# Substitutions in an antibody Fv against UPF0102 protein DK841_04195

The target was the bacterial UPF0102 protein DK841_04195. Its site was a helical surface of mixed charged and hydrophobic residues, bordered by strands and loops. All structures and outcomes came from computational prediction, and none was measured.

Target: MNNREFGNKGEDLACEYLLKNGYEIVARNVHFSKLCEIDIIAKQKGKYIFIEVKTRKTNAFGTPMEAITAKKYQNIKTGVLSYVTEHKIKNFQIDAIGITIQPKLTIEHLRNI

Starting Fv: VH: QVQLQESGPGLVKPSETLSLTCTVSGFDVRGYLWHWVRQAPGKGLEWLGVIQNDVFVKYNTPFTSRLTISVDTSKNQFSLKLSSVTAADTAVYYCARGSNIDPDHWGQGTLVTVSS VL: EIVLTQSPDFQSVTPKEKVTITCRASQSVEIFLHWYQQKPDQSPKLLIKHATDLQSGIPSRFSGSGSGTDFTLTINSLEAEDAATYYCQQDFAYPYTFGQGTKLEIK

Predicted structure:
């Protein structure tokens, strides 16, 4: 199983989706610390968007969005708050992008989670 | 209509640097995945590398020491530089947009000959 | 690196016959296997994306199947204009790779 490659492909798919929908990609795989990272930082109309990407082969046990645990979300939120403070970013939000490969490649974008 | 056009010298001397530019029309170069692919005469297609602006770059393993791909957003172009060329680098070079969501777009290709 | 092996390397075909070209990946590429057609002195042209998705403007006689490691391109009724070299390509993992190509000629 190629979990690293699978996740990398998911991030490529998410970036292309974002570009097609008018976002600018600012950064990928950003480590706020050894304990915290965000998959994509994007920008749209002056607003910074911090994006967690989840990719699954199927939706057999729910959507990719349902796989983001409360603990994972809090870690992301902590890292994002540190990042925006350091870079003096006032207009931002946290999004999730879920990608399901089978039976059909689908992309689900949840804004402002 | 999206169009990609390769340009650069058709003849390069051995040991020098091969330099090509792909001009993108009808589409913004920023942030997308842009590829270079080559095909030696009578041979198959060989992927060289990909760039996503100043965010991401990957090179095929044999080329990591010689290949540089870059983007010029002001000219809506991306470029390839391959150093220390030999006759083995003689090929048709294609630029392309690889997309998982949109149809692929390829340039027409440009032949580069490495010869004294 | 994921190696793509096509079969056959070459095939001489009578018009209106069914043609099958296979591509085997050295490890799973999921659905991220694509088929290209290349005619002499032309750029490659995308036929099938994600193993099965026929691209706009490509005749319905072309179809693709497979997932994981074993993939097939089918031309159900060959036309003279289909004489070309066909490549499979994976973009599941870097480096991206192409199969060695399958050349189809008309008898």
């Amino acid at each position: 199983m190629n979990n690293r490659e699978f996740g990398n492909k998911g991030e490529d798919l998410a970036c292309e989706y974002l570009l097609k929908n008018g976002y600018e990609i600012v950064a990928r795989n950003v480590h706020f610390s050894k304990l915290c990272e965000i998959d994509i930082i994007a920008k749209q109309k002056g607003k910074y968007i911090f994006i967690e990407v989840k990719t699954r082969k199927t939706n057999a046990f729910g959507t990719p969005m349902e796989a983001i645990t409360a603990k994972k979300y809090q870690n992301i939120k902590t890292g994002v708050l540190s990042y925006v403070t350091e870079h003096k970013i006032k207009n931002f939000q946290i999004d999730a992008i879920g990608i399901t490969i089978q039976p059909k490649l689908t992309i689900e974008h949840l804004r402002n989670i | 209509q999206v169009q990609l056009q390769e340009s650069g010298p058709g003849l390069v001397k051995p040991s020098e640097t091969l330099s090509l530019t792909c001009t993108v029309s009808g589409f913004d170069v920023r942030g997308y995945l842009w590829h270079w692919v080559r095909q030696a005469p009578g041979k198959g297609l060989e992927w060289l590398g990909v760039i996503q602006n100043d965010v991401f770059v990957k090179y095929n393993t044999p080329f990591t020491s010689r290949l540089t791909i870059s983007v010029d957003t002001s000219k809506n172009q991306f470029s390839l530089k391959l150093s220390s060329v030999t006759a083995a680098d003689t090929a048709v070079y294609y630029c392309a947009r690889g997309s998982n969501i949109d149809p692929d777009h390829w340039g027409q290709g440009t032949l580069v000959t490495v010869s004294s | 690196e994921i190696v793509l092996t096509q079969s056959p390397d070459f095939q001489s075909v009578t018009p209106k016959e069914k043609v099958t070209i296979t591509c085997r990946a050295s490890q799973s590429v999921e659905i991220f296997l694509h088929w290209y057609q290349q005619k002499p002195d032309q750029s490659p042209k995308l036929l099938i994306k994600h193993a099965t998705d026929l691209q706009s403007g490509i005749p319905s006689r072309f179809s693709g199947s497979g997932s994981g490691t074993d993939f097939t391109l089918t031309i159900n009724s060959l036309e003279a204009e289909d004489a070309a070299t066909y490549y499979c390509q994976q973009d599941f993992a870097y480096p991206y790779t192409f199969g060695q190509g399958t050349k189809l000629e008309i008898k």

Numbering runs sequentially along each chain. Each round was built on, and compared with, the current lead, initially the starting Fv.

## Round 1: heavy-chain L33M, S99Y; light-chain I31R

Heavy-chain Leu33 (CDR-H1) rested against target Asp12, while Ser99 (CDR-H3) grazed target Glu16. Light-chain Ile31 (CDR-L1) contacted target Ile101. The variant greatly underperformed in silico. No reliable pose emerged, leaving the cause unresolved.

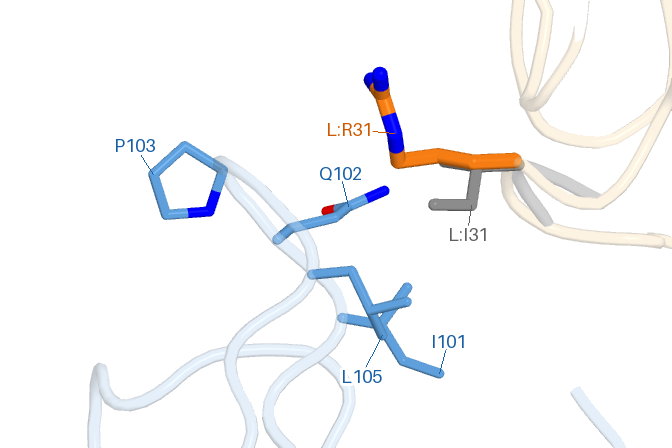
Light-chain I31R (old side chain gray, new orange) beside target Ile101 and Gln102 (blue). Each close-up shows one of several predicted models, with close polar atoms joined by dashes; the text counts only contacts that most of the models share.

## Round 2: heavy-chain D102G; light-chain F92H, Y96L

Heavy-chain Asp102 formed a salt bridge with target Lys20. In CDR-L3, light-chain Phe92 covered target Asn2, Glu5, Phe6 and Lys9, and Tyr96 skimmed target Asp12. This combination fell far below the current lead. Its placement was uncertain, though losing both a charge pair and hydrophobic surface may have contributed.

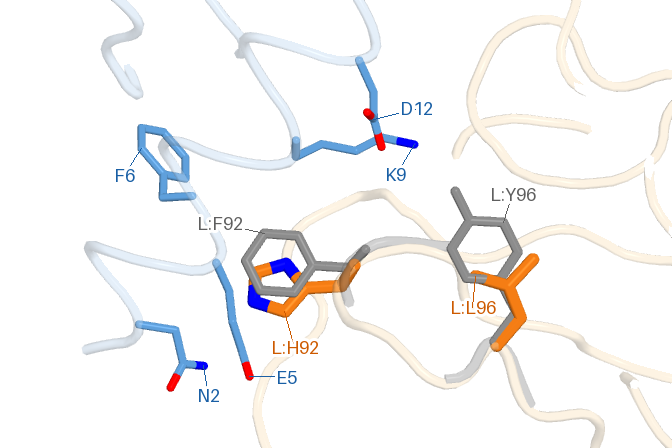
Light-chain F92H and Y96L, overlaid on the earlier pose, near target Phe6, Lys9 and Asp12.

## Round 3: heavy-chain L33F, I101L; light-chain Q55M

Heavy-chain Leu33 touched target Asp12, and heavy-chain Ile101 met target Glu16, Tyr17 and Lys20. Light-chain Gln55 (CDR-L2) had no consistent contact. The variant outperformed in silico and became the current lead.

Heavy-chain Phe33 lay against target Cys15, Glu16 and Leu19, while neither of the other new residues held a contact. Heavy-chain Gln52 traded its hydrogen bond to target Arg28 for contact with target Leu19. The aromatic ring plausibly covered this partly hydrophobic patch better, although its effect was not isolated.

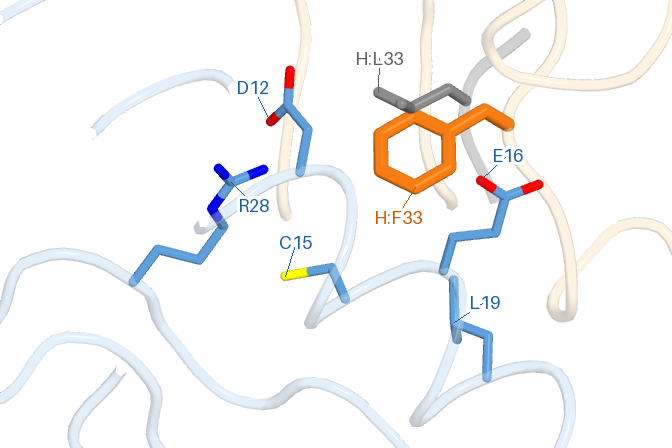
Heavy-chain L33F beside target Cys15, Glu16 and Leu19.

## Round 4: heavy-chain F33M, F56E; light-chain F92P

Three rings were replaced: heavy-chain Phe33 on target Cys15, Glu16 and Leu19, heavy-chain Phe56 (CDR-H2) on target Arg28, and light-chain Phe92 on target Glu5, Phe6 and Lys9. The result underperformed severely. Lost aromatic packing was a possible cause, but no dependable pose was available to confirm it.

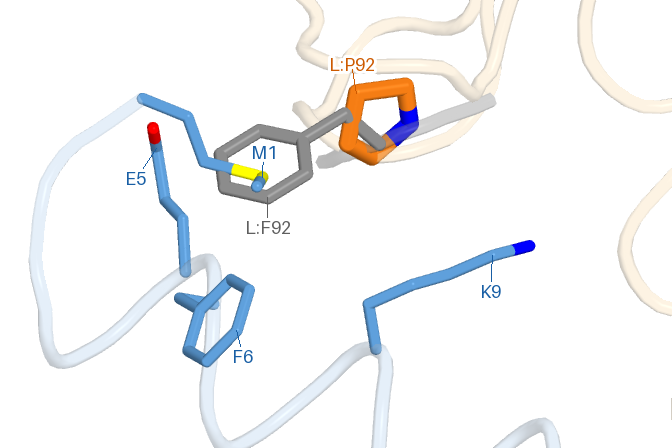
Light-chain F92P near target Glu5, Phe6 and Lys9.

## Round 5: heavy-chain F33Q, Q52I; light-chain Q27S

Heavy-chain Phe33 and Gln52 both contacted target Leu19, and light-chain Gln27 hydrogen-bonded to target Glu5. Replacing them produced a large computed decline. Heavy-chain Gln33 and Asn100 gained hydrogen bonds to target Glu16, but heavy-chain Ile52 only brushed target Leu19 and light-chain Ser27 disengaged. The new polar contacts apparently could not offset these losses.

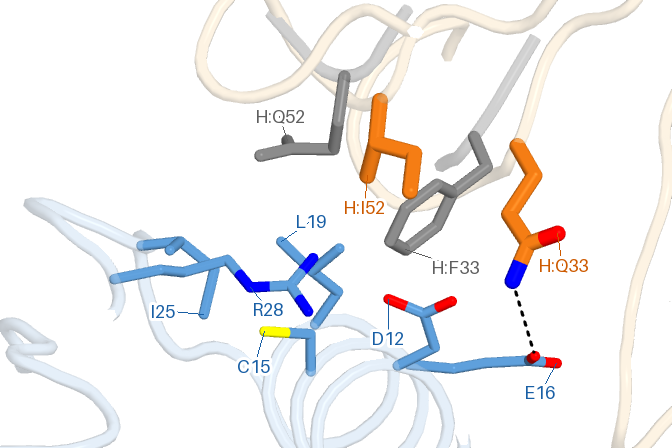
Heavy-chain F33Q and Q52I near target Glu16, Leu19 and Arg28.

## Round 6: heavy-chain G31L, V55M; light-chain F32Q

Heavy-chain Gly31 grazed target Leu19, and heavy-chain Val55 sat on the target's strand residues Ile25, Ala27 and Arg28. Light-chain Phe32 contacted target Lys9, Leu13 and Ile101. The variant underperformed by a wide margin and could not be placed reliably. A polar amide may have been a poor replacement for the ring.

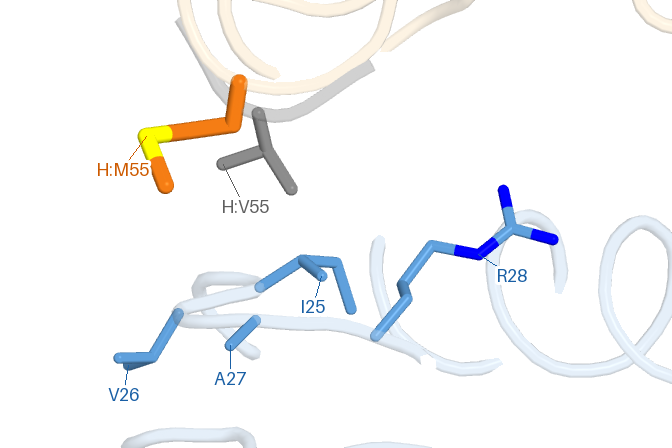
Heavy-chain V55M, overlaid on the earlier pose, beside target Ile25, Ala27 and Arg28.

## Round 7: heavy-chain G31L; light-chain E30D, F32T

Heavy-chain Gly31 and light-chain Phe32 changed again, now with light-chain Glu30, which touched target Phe6 and paired with target Lys57. This set also ranked far lower. No trustworthy pose resulted, though threonine was probably too small to reproduce the ring's packing.

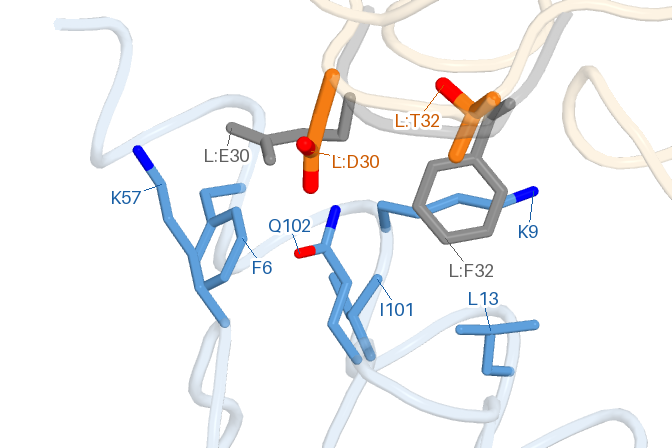
Light-chain F32T and E30D, overlaid on the earlier pose, near target Lys9, Leu13 and Lys57.

## Round 8: heavy-chain Y32H, S99D, D102Q; light-chain E30D

In the heavy chain, Tyr32 skimmed target Leu19, Ser99 hydrogen-bonded to target Glu16, and Asp102 no longer held a contact. Light-chain Glu30 engaged target Phe6 and Lys57. Together the substitutions outperformed the current lead, and all were carried forward.

Heavy-chain Asp99 formed a salt bridge with target Lys20, despite lying near the like-charged target Glu16. Light-chain Asp30 kept the bridge to target Lys57 and hydrogen-bonded to target Gln102, while heavy-chain Leu101 gained target Lys9 and Asp12. These additions may have outweighed the repulsion.

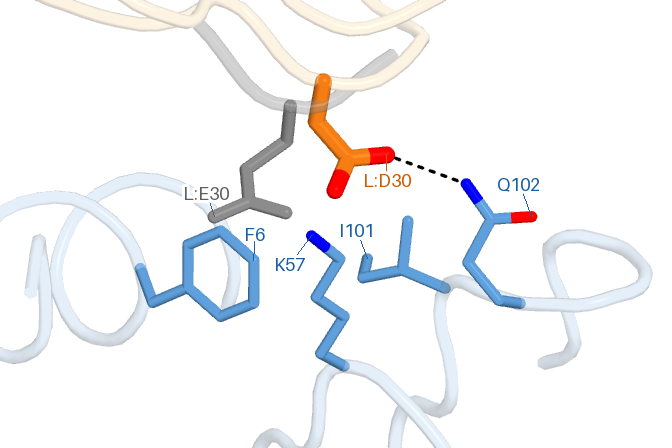
Light-chain E30D beside target Phe6, Lys57 and Gln102.

## Round 9: light-chain D30Q, F32Y, Y94F

In the light chain, Asp30 engaged target Lys57 and Gln102, Phe32 covered target Lys9, Leu13 and Ile101, and Tyr94 hydrogen-bonded to target Asp12. The variant underperformed sharply. Its pose was uncertain, but it lacked the charge and hydroxyl that had probably anchored two polar contacts.

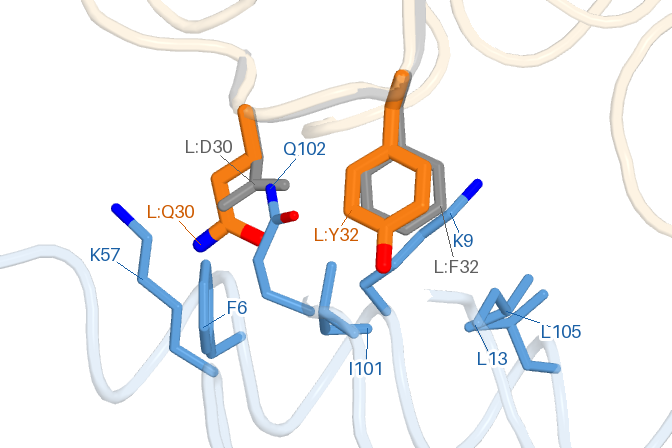
Light-chain F32Y and D30Q, overlaid on the earlier pose, near target Leu13, Lys57 and Gln102.

## Round 10: light-chain S28R, F32L, Y96F

Light-chain Phe32 was replaced along with two marginal contacts, light-chain Ser28 near target Asn2 and light-chain Tyr96 near target Lys9 and Asp12. Computed performance dropped steeply. Without a credible pose, the loss could not be traced to one position.

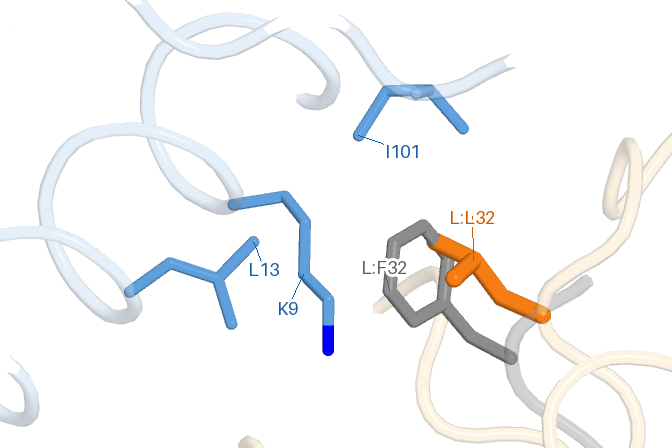
Light-chain F32L beside target Lys9, Leu13 and Ile101.

## Round 11: heavy-chain F33K, L101W; light-chain F32V, F92W

Heavy-chain Leu101 lay against target Lys9, Asp12, Leu13 and Glu16, and the three binder phenylalanines contacted the same helical surface. The current lead far outperformed this variant. No convincing complex was predicted, perhaps because four packing side chains changed shape at once.

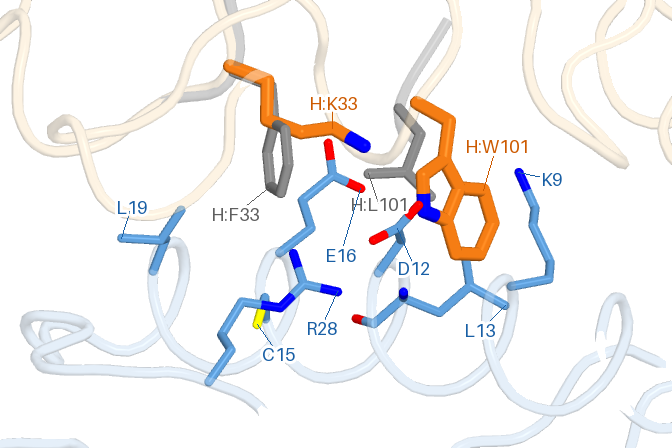
Heavy-chain L101W and F33K, overlaid on the earlier pose, near target Asp12, Glu16 and Leu19.

## Round 12: heavy-chain F56Y, N100D, L101I; light-chain F92N

Heavy-chain Phe56 contacted target Arg28, and heavy-chain Asn100 and Leu101 made backbone hydrogen bonds with target Glu16. Light-chain Phe92 covered target Asn2, Glu5 and Phe6. The combination greatly underperformed.

Heavy-chain Tyr56 retained its contact, and heavy-chain Asp100 added a salt bridge to target Lys20. However, heavy-chain Ile101 lost target Lys9 and Glu16, and light-chain Asn92 scarcely reached the target. Reduced packing probably outweighed the new charge pair.

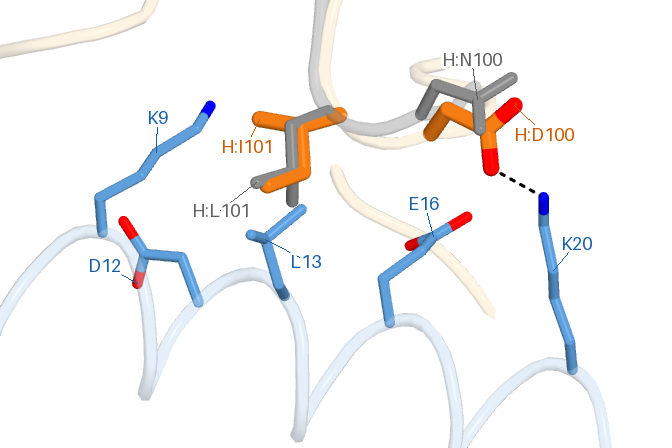
Heavy-chain L101I and N100D near target Leu13, Glu16 and Lys20.

## Round 13: heavy-chain F33D, N100D; light-chain F92Y

Heavy-chain Phe33 and Asn100 both contacted target Glu16, while light-chain Phe92 lay against target Phe6 and its neighbours. The variant finished far behind the current lead. Two added carboxylates near target Glu16 may have been repelled, though the pose was too uncertain to tell.

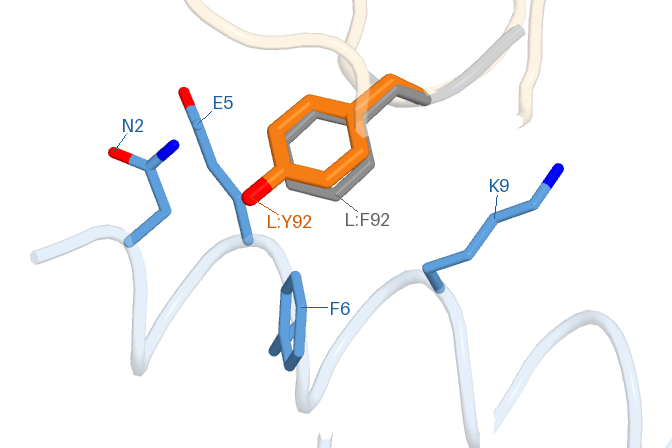
Light-chain F92Y, overlaid on the earlier pose, beside target Glu5, Phe6 and Lys9.

## Round 14: heavy-chain F33L, V55I; light-chain S28N

Heavy-chain Phe33, on target Cys15, Glu16 and Leu19, reverted to leucine. Heavy-chain Val55 had contacted the target strand, and light-chain Ser28 had grazed target Asn2. These substitutions underperformed heavily, with no reliable placement. The result was consistent with a preference for the ring but did not isolate it.

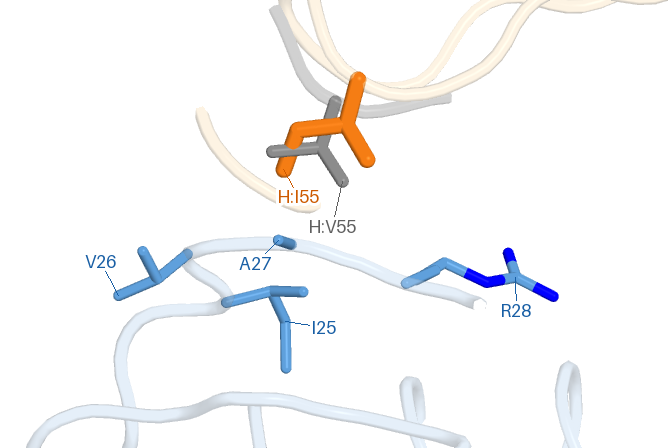
Heavy-chain V55I beside target Ile25, Ala27 and Arg28.

## Round 15: heavy-chain G98L, D99S; light-chain D30E

Heavy-chain Gly98 and Asp99 lay near target Glu16, the aspartate also pairing with target Lys20. Light-chain Asp30 engaged target Lys57 and Gln102. This variant outperformed in silico and replaced the current lead.

Restored heavy-chain Ser99 hydrogen-bonded to target Glu16, and restored light-chain Glu30 packed against target Phe6 and Lys57 while keeping the salt bridge. Heavy-chain Leu101 shifted onto target Tyr17 and Ile107. Relief of charge repulsion may have helped, and heavy-chain Leu98, which held no contact, may have reshaped CDR-H3.

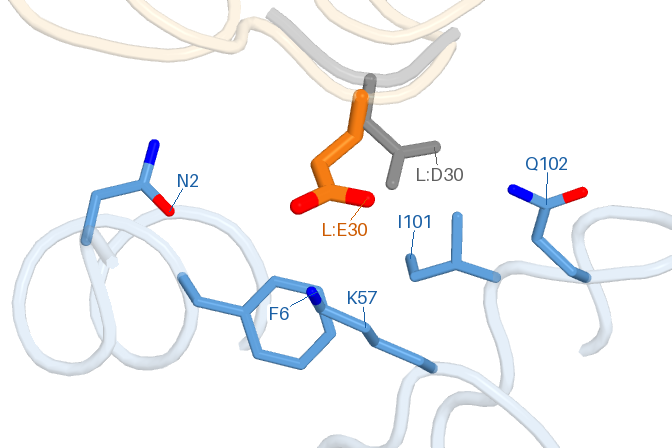
Light-chain D30E beside target Phe6, Lys57 and Gln102.

## Round 16: heavy-chain G31W, H32L, F33A

Heavy-chain Gly31 and His32 only brushed target Leu19, whereas neighbouring Phe33 covered target Cys15, Glu16 and Leu19. The altered loop underperformed by a large margin. Heavy-chain Trp31 reached target Glu24, but heavy-chain Ala33 held no contact, suggesting that peripheral bulk could not replace the central ring.

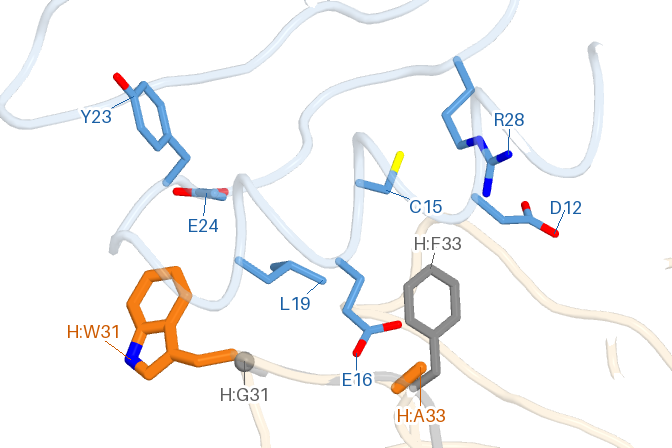
Heavy-chain F33A and G31W near target Cys15, Leu19 and Glu24.

## Round 17: heavy-chain V55R; light-chain E30W, I31R

Heavy-chain Val55 contacted target Ile25 and Arg28. Light-chain Glu30 paired with target Lys57, and light-chain Ile31 touched target Ile101. The variant underperformed, though less severely than earlier unsuccessful ones. Both light-chain replacements preserved packing, but the salt bridge disappeared. Heavy-chain Arg55 merely skimmed the strand, possibly repelled by target Arg28.

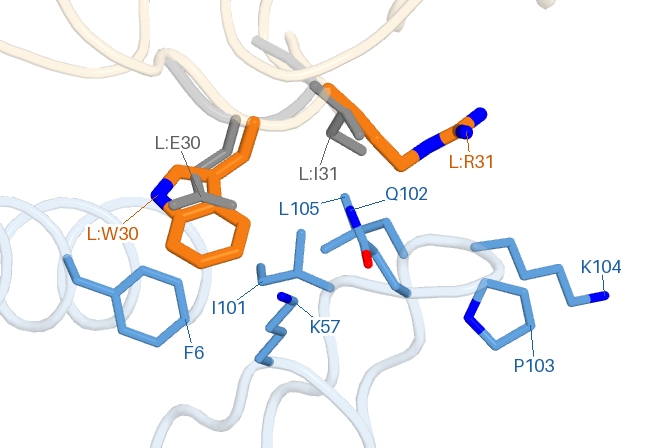
Light-chain E30W and I31R near target Phe6, Lys57 and Ile101.

## Round 18: heavy-chain H32K, L101N; light-chain Q27H, D91Y

Heavy-chain His32 grazed target Glu16 and Leu19, and heavy-chain Leu101 contacted target Glu16, Tyr17 and Ile107. Light-chain Gln27 hydrogen-bonded to target Glu5, and light-chain Asp91 formed a salt bridge with target Lys9. The set ranked far below the current lead. Its pose was unresolved, but lost hydrophobic packing and charge pairing were plausible causes.

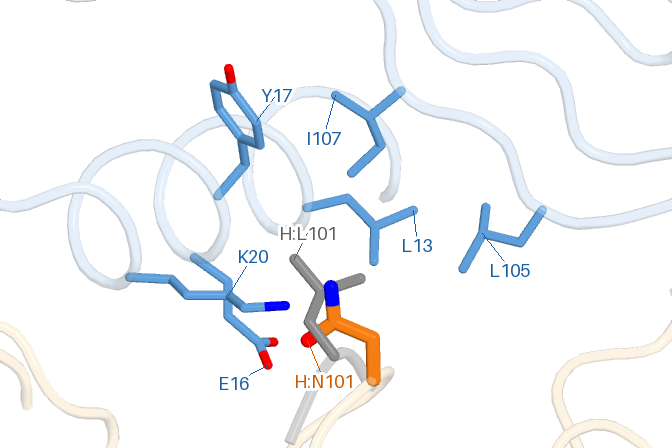
Heavy-chain L101N, overlaid on the earlier pose, near target Glu16, Tyr17 and Ile107.

## Final design: heavy-chain Y32H, L33F, G98L, I101L, D102Q; light-chain Q55M

The round 15 design was the best overall. It far outperformed the starting Fv in silico, with a confidently predicted interface.

Final Fv: VH: QVQLQESGPGLVKPSETLSLTCTVSGFDVRGHFWHWVRQAPGKGLEWLGVIQNDVFVKYNTPFTSRLTISVDTSKNQFSLKLSSVTAADTAVYYCARLSNLQPDHWGQGTLVTVSS VL: EIVLTQSPDFQSVTPKEKVTITCRASQSVEIFLHWYQQKPDQSPKLLIKHATDLMSGIPSRFSGSGSGTDFTLTINSLEAEDAATYYCQQDFAYPYTFGQGTKLEIK

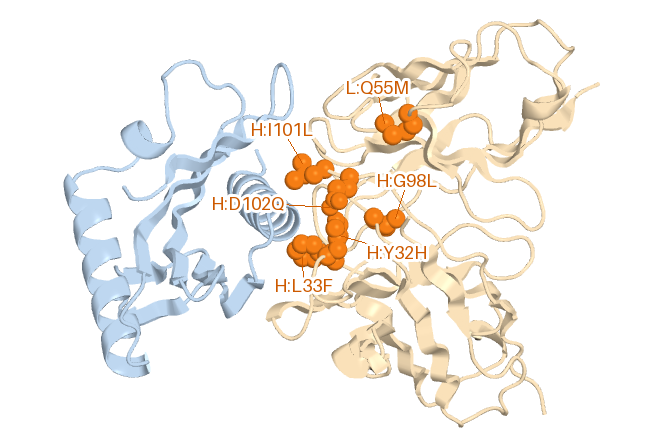
The final complex, with the target pale blue, the binder pale orange and side chains that differ from the start as orange spheres.

## What the predictions favored

The predictions favored three phenylalanines along the helical surface: heavy-chain Phe33 on target Cys15, Glu16 and Leu19, light-chain Phe32 on target Lys9, Leu13 and Ile101, and light-chain Phe92 on target Glu5, Phe6 and Lys9. Every variant that replaced one fared far worse, although other substitutions always accompanied the change. Hydrophobic heavy-chain Val55 and Phe56 covered the strand around target Arg28, and heavy-chain Leu101 reached target Tyr17 and Ile107.

Around this packing, the favored designs had acidic side chains at light-chain positions 30 and 91, facing target Lys57 and Lys9. Neutral hydrogen-bonding groups met the target's acids: light-chain Gln27 at target Glu5, light-chain Tyr94 at target Asp12, and heavy-chain Ser99 and the CDR-H3 backbone at target Glu16.

The predictions argued against removing those light-chain acids, trading the rings for polar contacts or peripheral bulk, and, more tentatively, enlarging heavy-chain Val55 or crowding several acids around target Glu16.